# A nanobody against a MADF domain-containing protein

The starting design was a 123-residue nanobody set against a largely helical face of a MADF domain-containing protein from Rhipicephalinae ticks. All structures and binding effects described here were computed, not measured.

Target: MDVEAFLEEVRLYPFLYDKTLPNYKDKEEKMNRWDLIGVLFGLTGMQAMLKFKNVRDRWMKIVSGVESSTRSGAPGNAGKIKWPLFAIIDNILRRTPHYAEK

Starting nanobody: QVQLQESGGGLVQAGGSLRVSCAASGRGFSNYAIAWFRQAPGKEREFLAAMLLSGAASYGDSVRGRFTISRDYAKNSVDLQLDGLRPEDTAVYYCAAIDPNGVGGSEELIKYWGQGTQVTVSS

In silico complex, binder last:
């Protein structure tokens, strides 16, 4: 699955992850949107939701400093490997987008 | 409403290529996501690719790297380029219009189906 395209599609529906939006509490509308995204990627709505959760969970570990490229406490080197999806998911999650109400 | 018509199927040798096209008539075609599926005899319908409303493409794992979906706004069509074809790719290929405002699972979200075009890959 193309996870970058998947994350871009999720970003079209910020109420799926932005707690400040009114529709964030609407479980039915959220599941309907996960169902839509799922069909566009050959997934069920539940599979789509779980895929996003997995990406978000890794992002949370990186942002909190729990996860690093260094295992067992060995000294790091200058060549840390960056997670390719980080820029995309960080843009989605770290800042709450202001979708101005009109 | 939207009517979908597939074309471009046919017989091709293994390793060959075909381009199938999903032409639409009716208003609002640009408001639907378009996906391609296929179904071989005795098998369940399989998701292949979708042209997303975002403009990006999604691919099923079995065809990633071999098939390419694209949209032609001038022809009002969504095409699927089929490369590296194998005998197991033999199937009827269908396009489908997915309603972004629909509710429910895939059967309810897919609003329109095309009639299908046969692709046959010989060894």
């Amino acid at each position: 699955m193309d996870v970058e395209a998947f994350l871009e599609e999720v970003r079209l529906y910020p109420f799926l992850y932005d707690k400040t939006l009114p529709n964030y509490k609407d479980k039915e509308e959220k599941m309907n949107r996960w169902d839509l995204i799922g069909v566009l990627f050959g997934l069920t709505g539940m599979q789509a939701m779980l895929k996003f959760k997995n990406v978000r969970d890794r992002w949370m570990k990186i942002v909190s400093g729990v996860e690093s490229s260094t295992r067992s406490g060995a000294p790091g080197n200058a060549g840390k490997i960056k997670w390719p999806l980080f820029a995309i998911i960080d843009n989605i999650l770290r800042r709450t987008p202001h979708y101005a109400e009109k | 409403q939207v009517q979908l018509q597939e074309s471009g199927g046919g017989l091709v040798q293994a390793g060959g290529s075909l381009r199938v096209s999903c032409a639409a008539s009716g208003r609002g075609f640009s408001n639907y996501a378009i996906a391609w599926f296929r179904q071989a005899p005795g098998k369940e319908r399989e998701f292949l690719a979708a042209m997303l409303l975002s403009g990006a493409a999604s691919y099923g794992d079995s065809v990633r790297g071999r098939f390419t979906i694209s949209r032609d706004y001038a022809k009002n069509s969504v095409d699927l380029q089929l490369d590296g074809l194998r005998p197991e790719d033999t199937a009827v290929y269908y396009c489908a219009a997915i309603d972004p405002n629909g509710v429910g699972g895939s059967e309810e979200l897919i609003k329109y189906w095309g009639q299908g075009t046969q692709v046959t890959v010989s060894s």

Numbering is sequential along each chain and follows no antibody scheme. Target Leu40 sat at the centre, surrounded by the binder's framework Phe47, CDR2 Ala50 and Leu52, and CDR3 Ile98. Binder Ser54 hydrogen-bonded to target Glu9, and binder Ser58 to the backbone of target Leu40. Farther out, binder Leu109 lay against target Asp35, Leu36 and Val39, while binder Asp61 and Arg64 met target Met1.

1. Bearing A50Q, the binder was predicted to bind far less strongly. Binder Ala50 had rested against target Leu40, and the mutant could not be placed on the target with confidence. Probably there was no room for a longer, polar side chain. The starting design remained the running best.

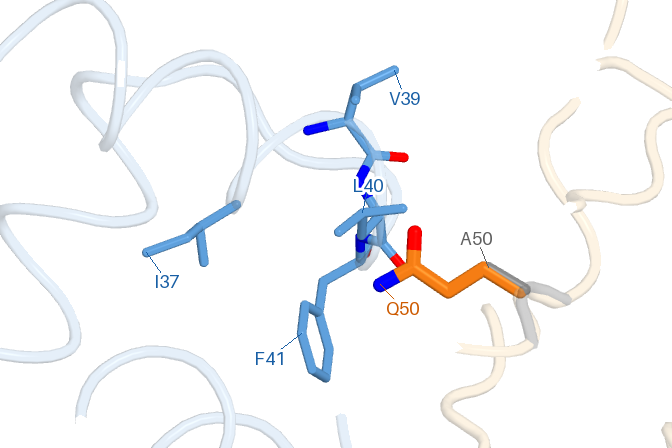
A50Q laid onto the earlier pose, with the old side chain gray, the new one orange, and target Ile37, Val39, Leu40 and Phe41 blue. In every panel, a dashed line is a polar contact in that particular model; the description keeps to bonds found in a majority of the models.

2. S106T yielded a binder expected to grip the target more firmly, and it became the running best. In CDR3, serine had only grazed target Val39, whereas threonine, with its extra methyl group, packed against it. That contact was not necessarily the cause of the gain.

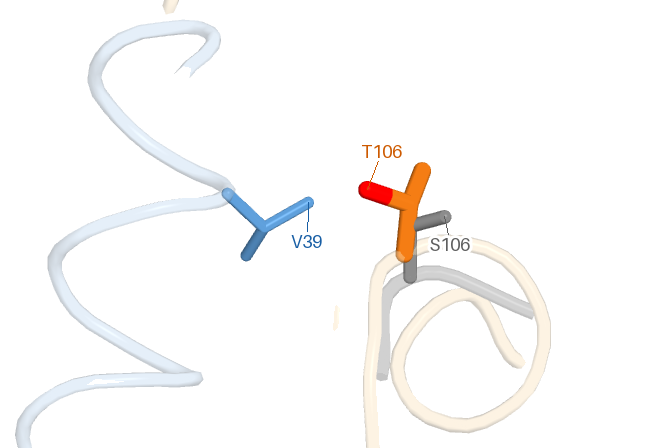
S106T beside target Val39.

3. With S54I in place, the modelled binder held about as before, and serine was kept. The edit removed the hydrogen bonds from binder Ser54 and the neighbouring Leu53 backbone to target Glu9. Isoleucine instead leaned on target Leu12, so hydrophobic packing may have offset the polar losses.

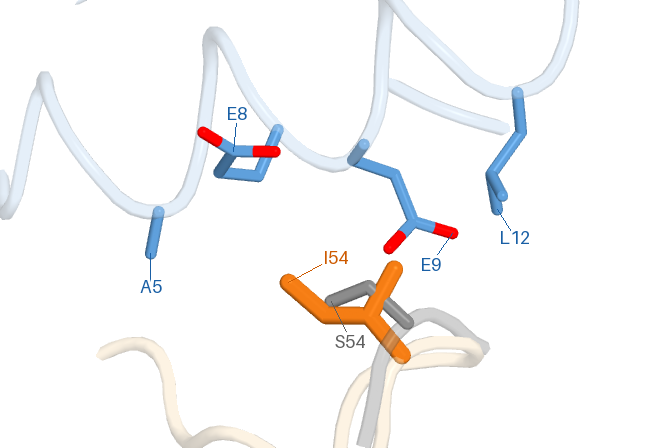
S54I with target Ala5, Glu8, Glu9 and Leu12.

4. According to the prediction, the T106F mutant bound worse than the running best. Despite its size, phenylalanine hardly reached target Val39, against which threonine had packed. The ring was probably too bulky to settle there.

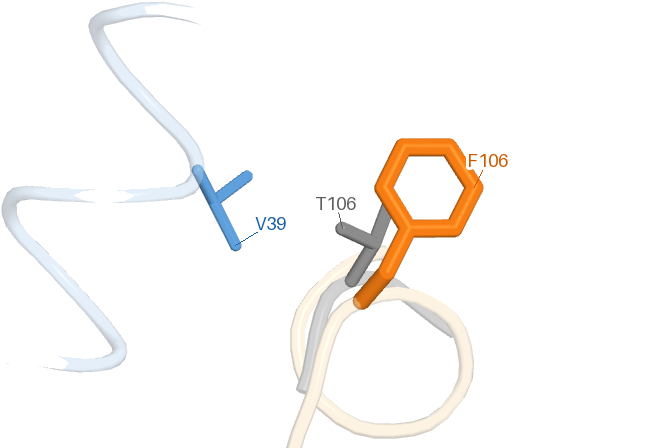
T106F beside target Val39.

5. Carrying T106A, the binder had roughly unchanged predicted affinity, and threonine stayed. Alanine gave up most of the contact with target Val39 at no evident cost, so that packing does not readily explain threonine's advantage over serine.

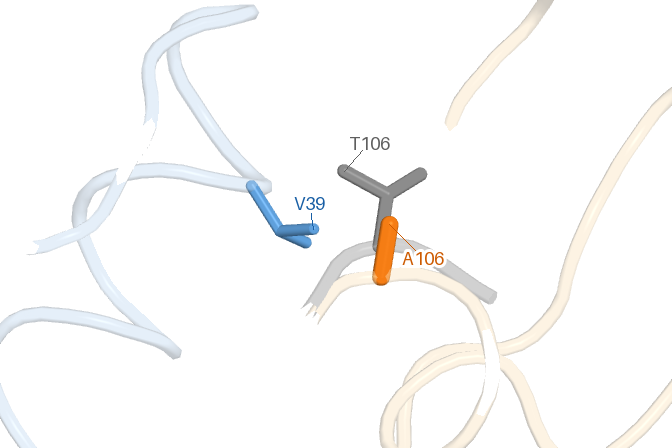
T106A beside target Val39.

6. S54H + D99Y + P100F gave a binder computed to grip less firmly. Binder His54 traded the hydrogen bonds to target Glu9 for contact with target Leu12, and binder Leu53 lost its backbone bond too. Binder Tyr99 remained marginal, while Phe100 kept the backbone bond to target Arg33 and added packing against target Leu36 and Leu40. No single edit could be blamed.

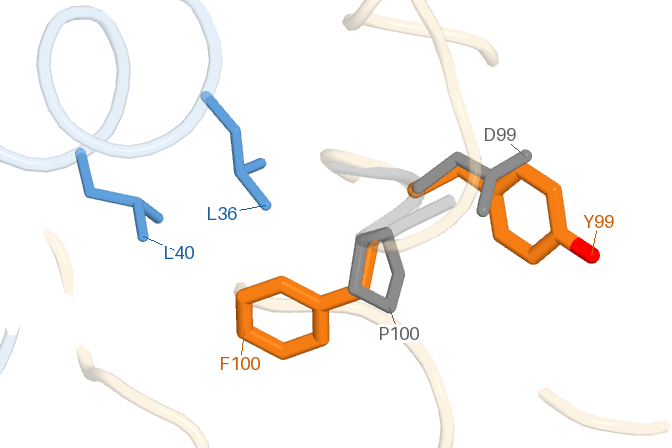
P100F + D99Y with target Leu36 and Leu40.

7. Once D99L was introduced, the binder was predicted to bind more loosely. Neither side chain did more than brush target Leu36, suggesting an indirect effect through the shape of CDR3. Binder Ile98 replaced Ala50 against target Leu40, binder Leu53 lost its bond to target Glu9, and binder Val103 left target Asn32.

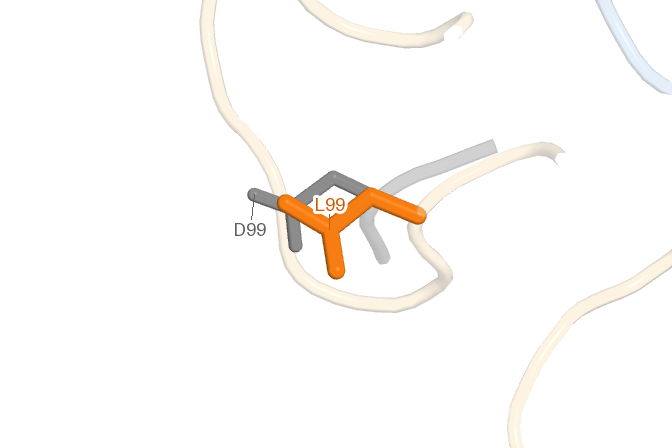
D99L, with no target residue close enough to draw.

8. The prediction had the Y59W mutant binding worse than the running best. Both rings merely skimmed target Met1. Again binder Ile98 took over from Ala50 at target Leu40, and binder Leu53 lost its bond to target Glu9, so the larger ring may have shifted CDR2.

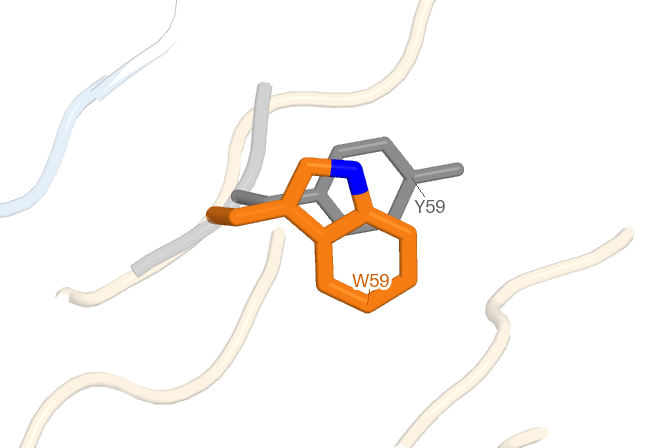
Y59W, with no target residue close enough to draw.

9. Bearing L53I, the binder was expected to bind with about the same strength. Isoleucine preserved the backbone bond to target Glu9 and the packing against target Leu40, and also reached target Leu12. Binder Leu52 gained contact with target Glu9. These additions brought no clear benefit, and leucine stayed.

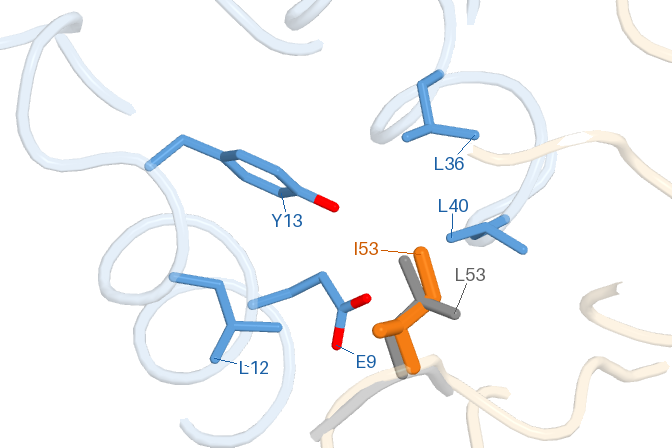
L53I among target Glu9, Leu12, Tyr13, Leu36 and Leu40.

10. L53M produced a firmer predicted grip and was carried forward. Methionine kept the backbone bond to target Glu9 but packed against that residue instead of target Leu40, and binder Leu52 joined it. The flexible, unbranched side chain may have let CDR2 sit more comfortably.

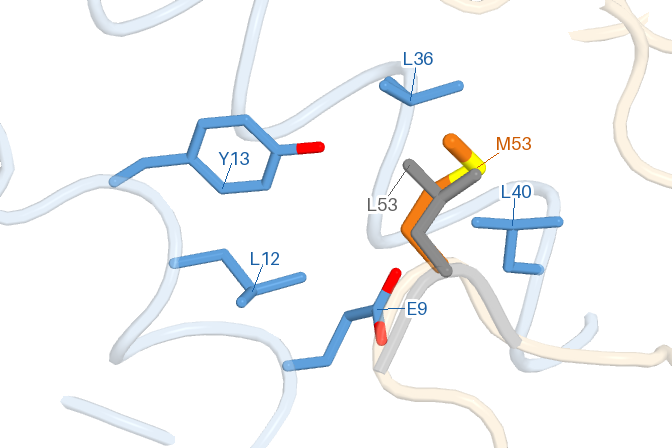
L53M among target Glu9, Leu12, Tyr13, Leu36 and Leu40.

11. With S58P in place, the binder was computed to bind far more loosely, and no reliable pose emerged. Serine had bonded to the backbone of target Leu40 and rested on target Phe41. Proline lacks both the hydroxyl and the amide hydrogen, and may also have distorted the binder's strand.

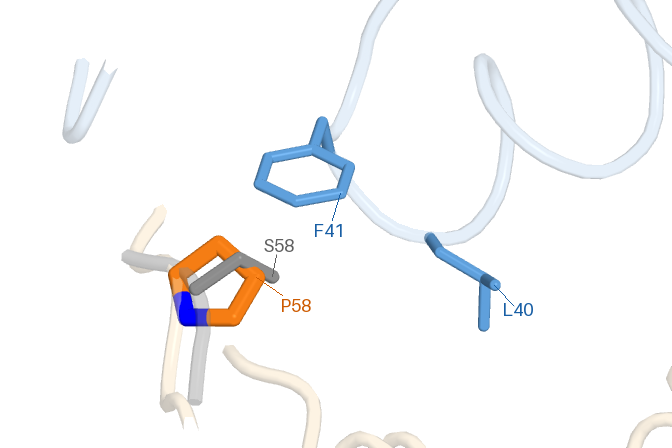
S58P with target Leu40 and Phe41.

12. By the prediction, the S54N mutant bound far worse than the running best. Asparagine scarcely touched target Glu9 or Leu12. Serine's hydrogen bonds to target Glu9 vanished, as did the contacts there from binder Leu52 and Met53. Unlike isoleucine, tested before L53M, asparagine offered no replacement packing, which may explain the difference.

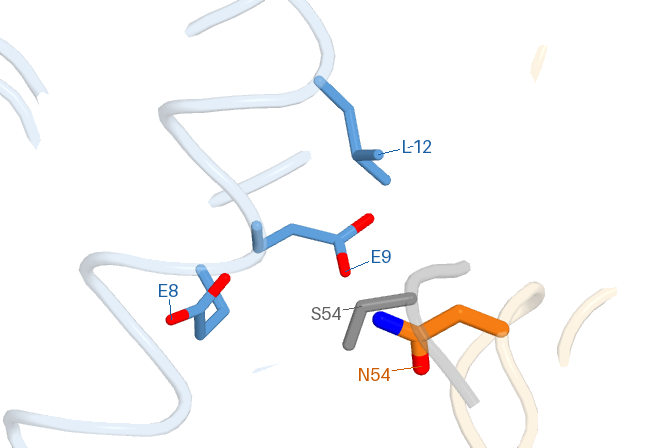
S54N with target Glu8, Glu9 and Leu12.

13. Carrying A33L + Y59H + T106A, the binder was predicted to bind more strongly, and all three edits entered the running best. In CDR1, Leu33 pressed against target Leu40, which alanine had barely reached. Binder His59, like the tyrosine, made no lasting contact; binder Ala106 drew back from target Val39, and binder Met53 stopped packing against target Glu9. The new leucine was a plausible source of the gain, but was never tested alone.

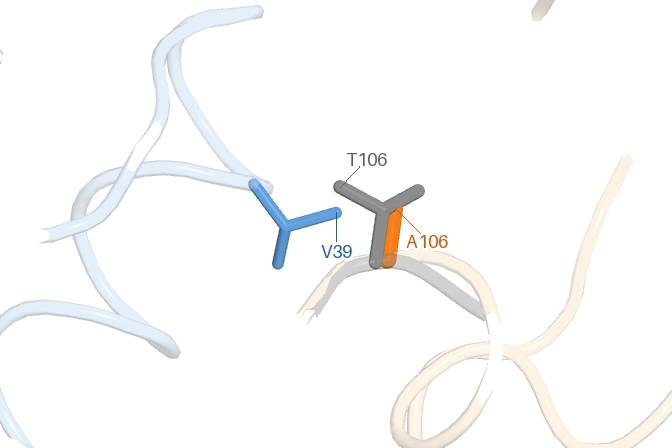
T106A beside target Val39.

14. N31S yielded a binder modelled to grip about as firmly, and it was not kept. Neither side chain at this CDR1 position engaged the target consistently, in keeping with the neutral result.

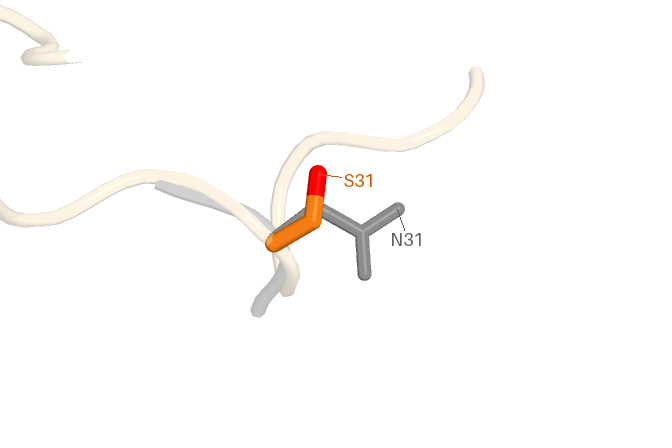
N31S, with no target residue close enough to draw.

15. Once S58T was introduced, predicted binding was looser. Threonine still lay against target Phe41 but lost the hydrogen bond to the backbone of target Leu40, perhaps because its methyl group turned the hydroxyl away. Renewed packing of binder Met53 against target Glu9 did not compensate.

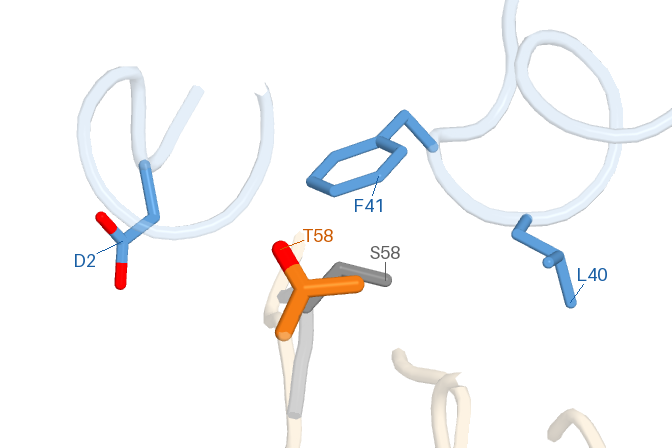
S58T with target Asp2, Leu40 and Phe41.

16. According to the prediction, the A56R mutant bound much like the running best, and alanine stayed. Alanine had made no persistent contact, whereas arginine stretched along target Glu4, Ala5 and Glu8. A positive charge suits that acidic patch, but the cost of ordering and desolvating arginine may have cancelled the benefit.

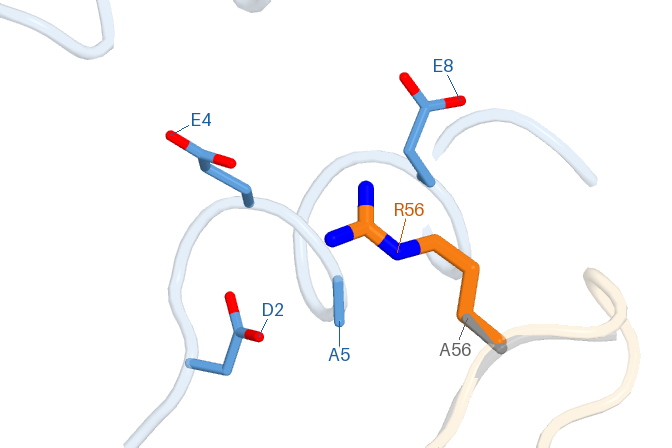
A56R with target Asp2, Glu4, Ala5 and Glu8.

17. Bearing I34P, the binder showed essentially unchanged computed affinity, and the edit was dropped. Neither residue had a stable contact with the target, although binder Ile98 gained packing against target Leu40. This position usually faces the nanobody core, so proline could still be a folding risk.

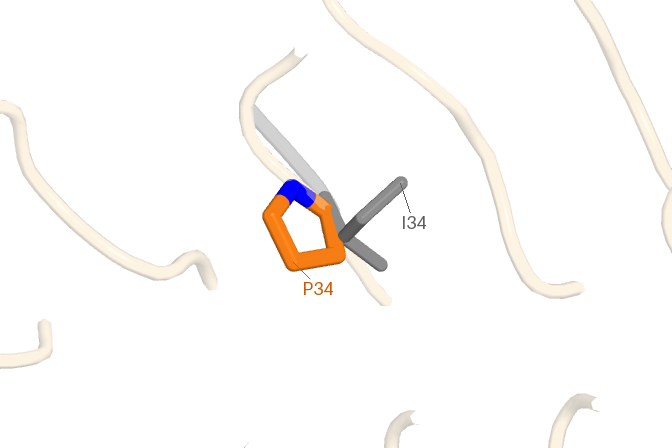
I34P, with no target residue close enough to draw.

18. N31S + A56R + G105S gave a binder predicted to grip about as firmly, leaving the running best unchanged. Binder Arg56 again lay along target Glu4, Ala5 and Glu8, now with a salt bridge to Glu4. Binder Ser31 made no regular contact, and Ser105, like glycine, only grazed target Asp35. Binder Ala106 replaced Leu109 against target Val39. Even with the salt bridge, the combination brought no net gain.

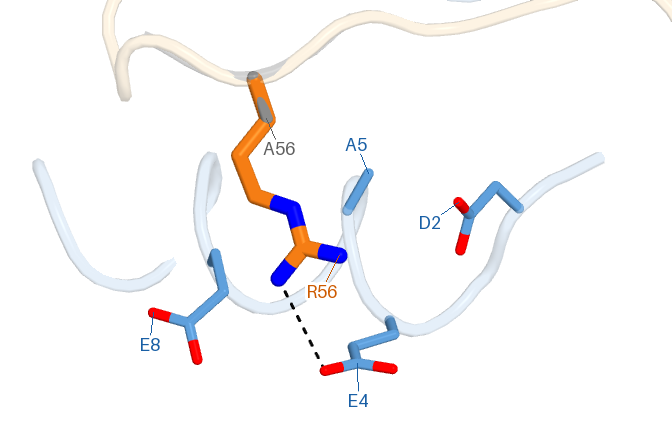
A56R in the combined mutant, with target Asp2, Glu4, Ala5 and Glu8.

The best design overall was mutant 13, which differed from the start by A33L + L53M + Y59H + S106A. It was predicted to bind far better than the starting nanobody, with a confidently modelled interface.

Final nanobody: QVQLQESGGGLVQAGGSLRVSCAASGRGFSNYLIAWFRQAPGKEREFLAAMLMSGAASHGDSVRGRFTISRDYAKNSVDLQLDGLRPEDTAVYYCAAIDPNGVGGAEELIKYWGQGTQVTVSS

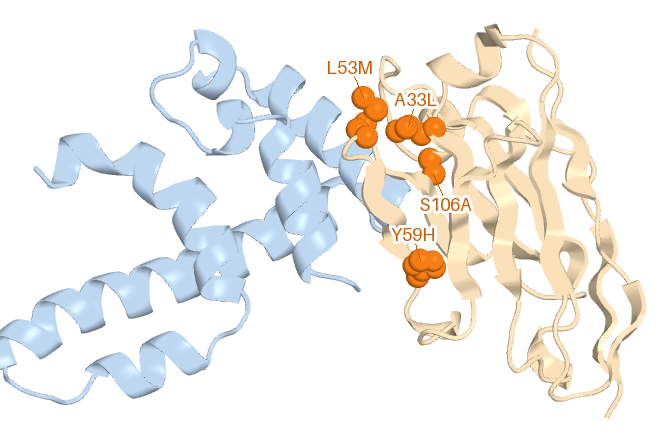
The final complex, with the target pale blue, the binder pale orange and the side chains that differ from the start as orange spheres.

The predictions favored a hydrophobic cradle for target Leu40 and Phe41, built from binder Leu33, Phe47, Leu52 and a small Ala50. Beside it, binder Ile98, Leu109 and Ile110 covered target Val39. Two polar anchors completed the core: binder Ser58 bonded to the backbone of target Leu40, where even threonine fell short, and binder Ser54 and the Met53 backbone bonded to target Glu9. In the binder, methionine was preferred at 53, isoleucine was a tolerable substitute at 54 in the background tested, and threonine or alanine suited 106. The predictions argued against glutamine at 50, asparagine at 54, proline at 58 and phenylalanine at 106, and against Trp59 or Leu99, which appeared to disturb the interface indirectly. Reaching for the acidic patch near the target's N-terminus added contacts without improving predicted binding.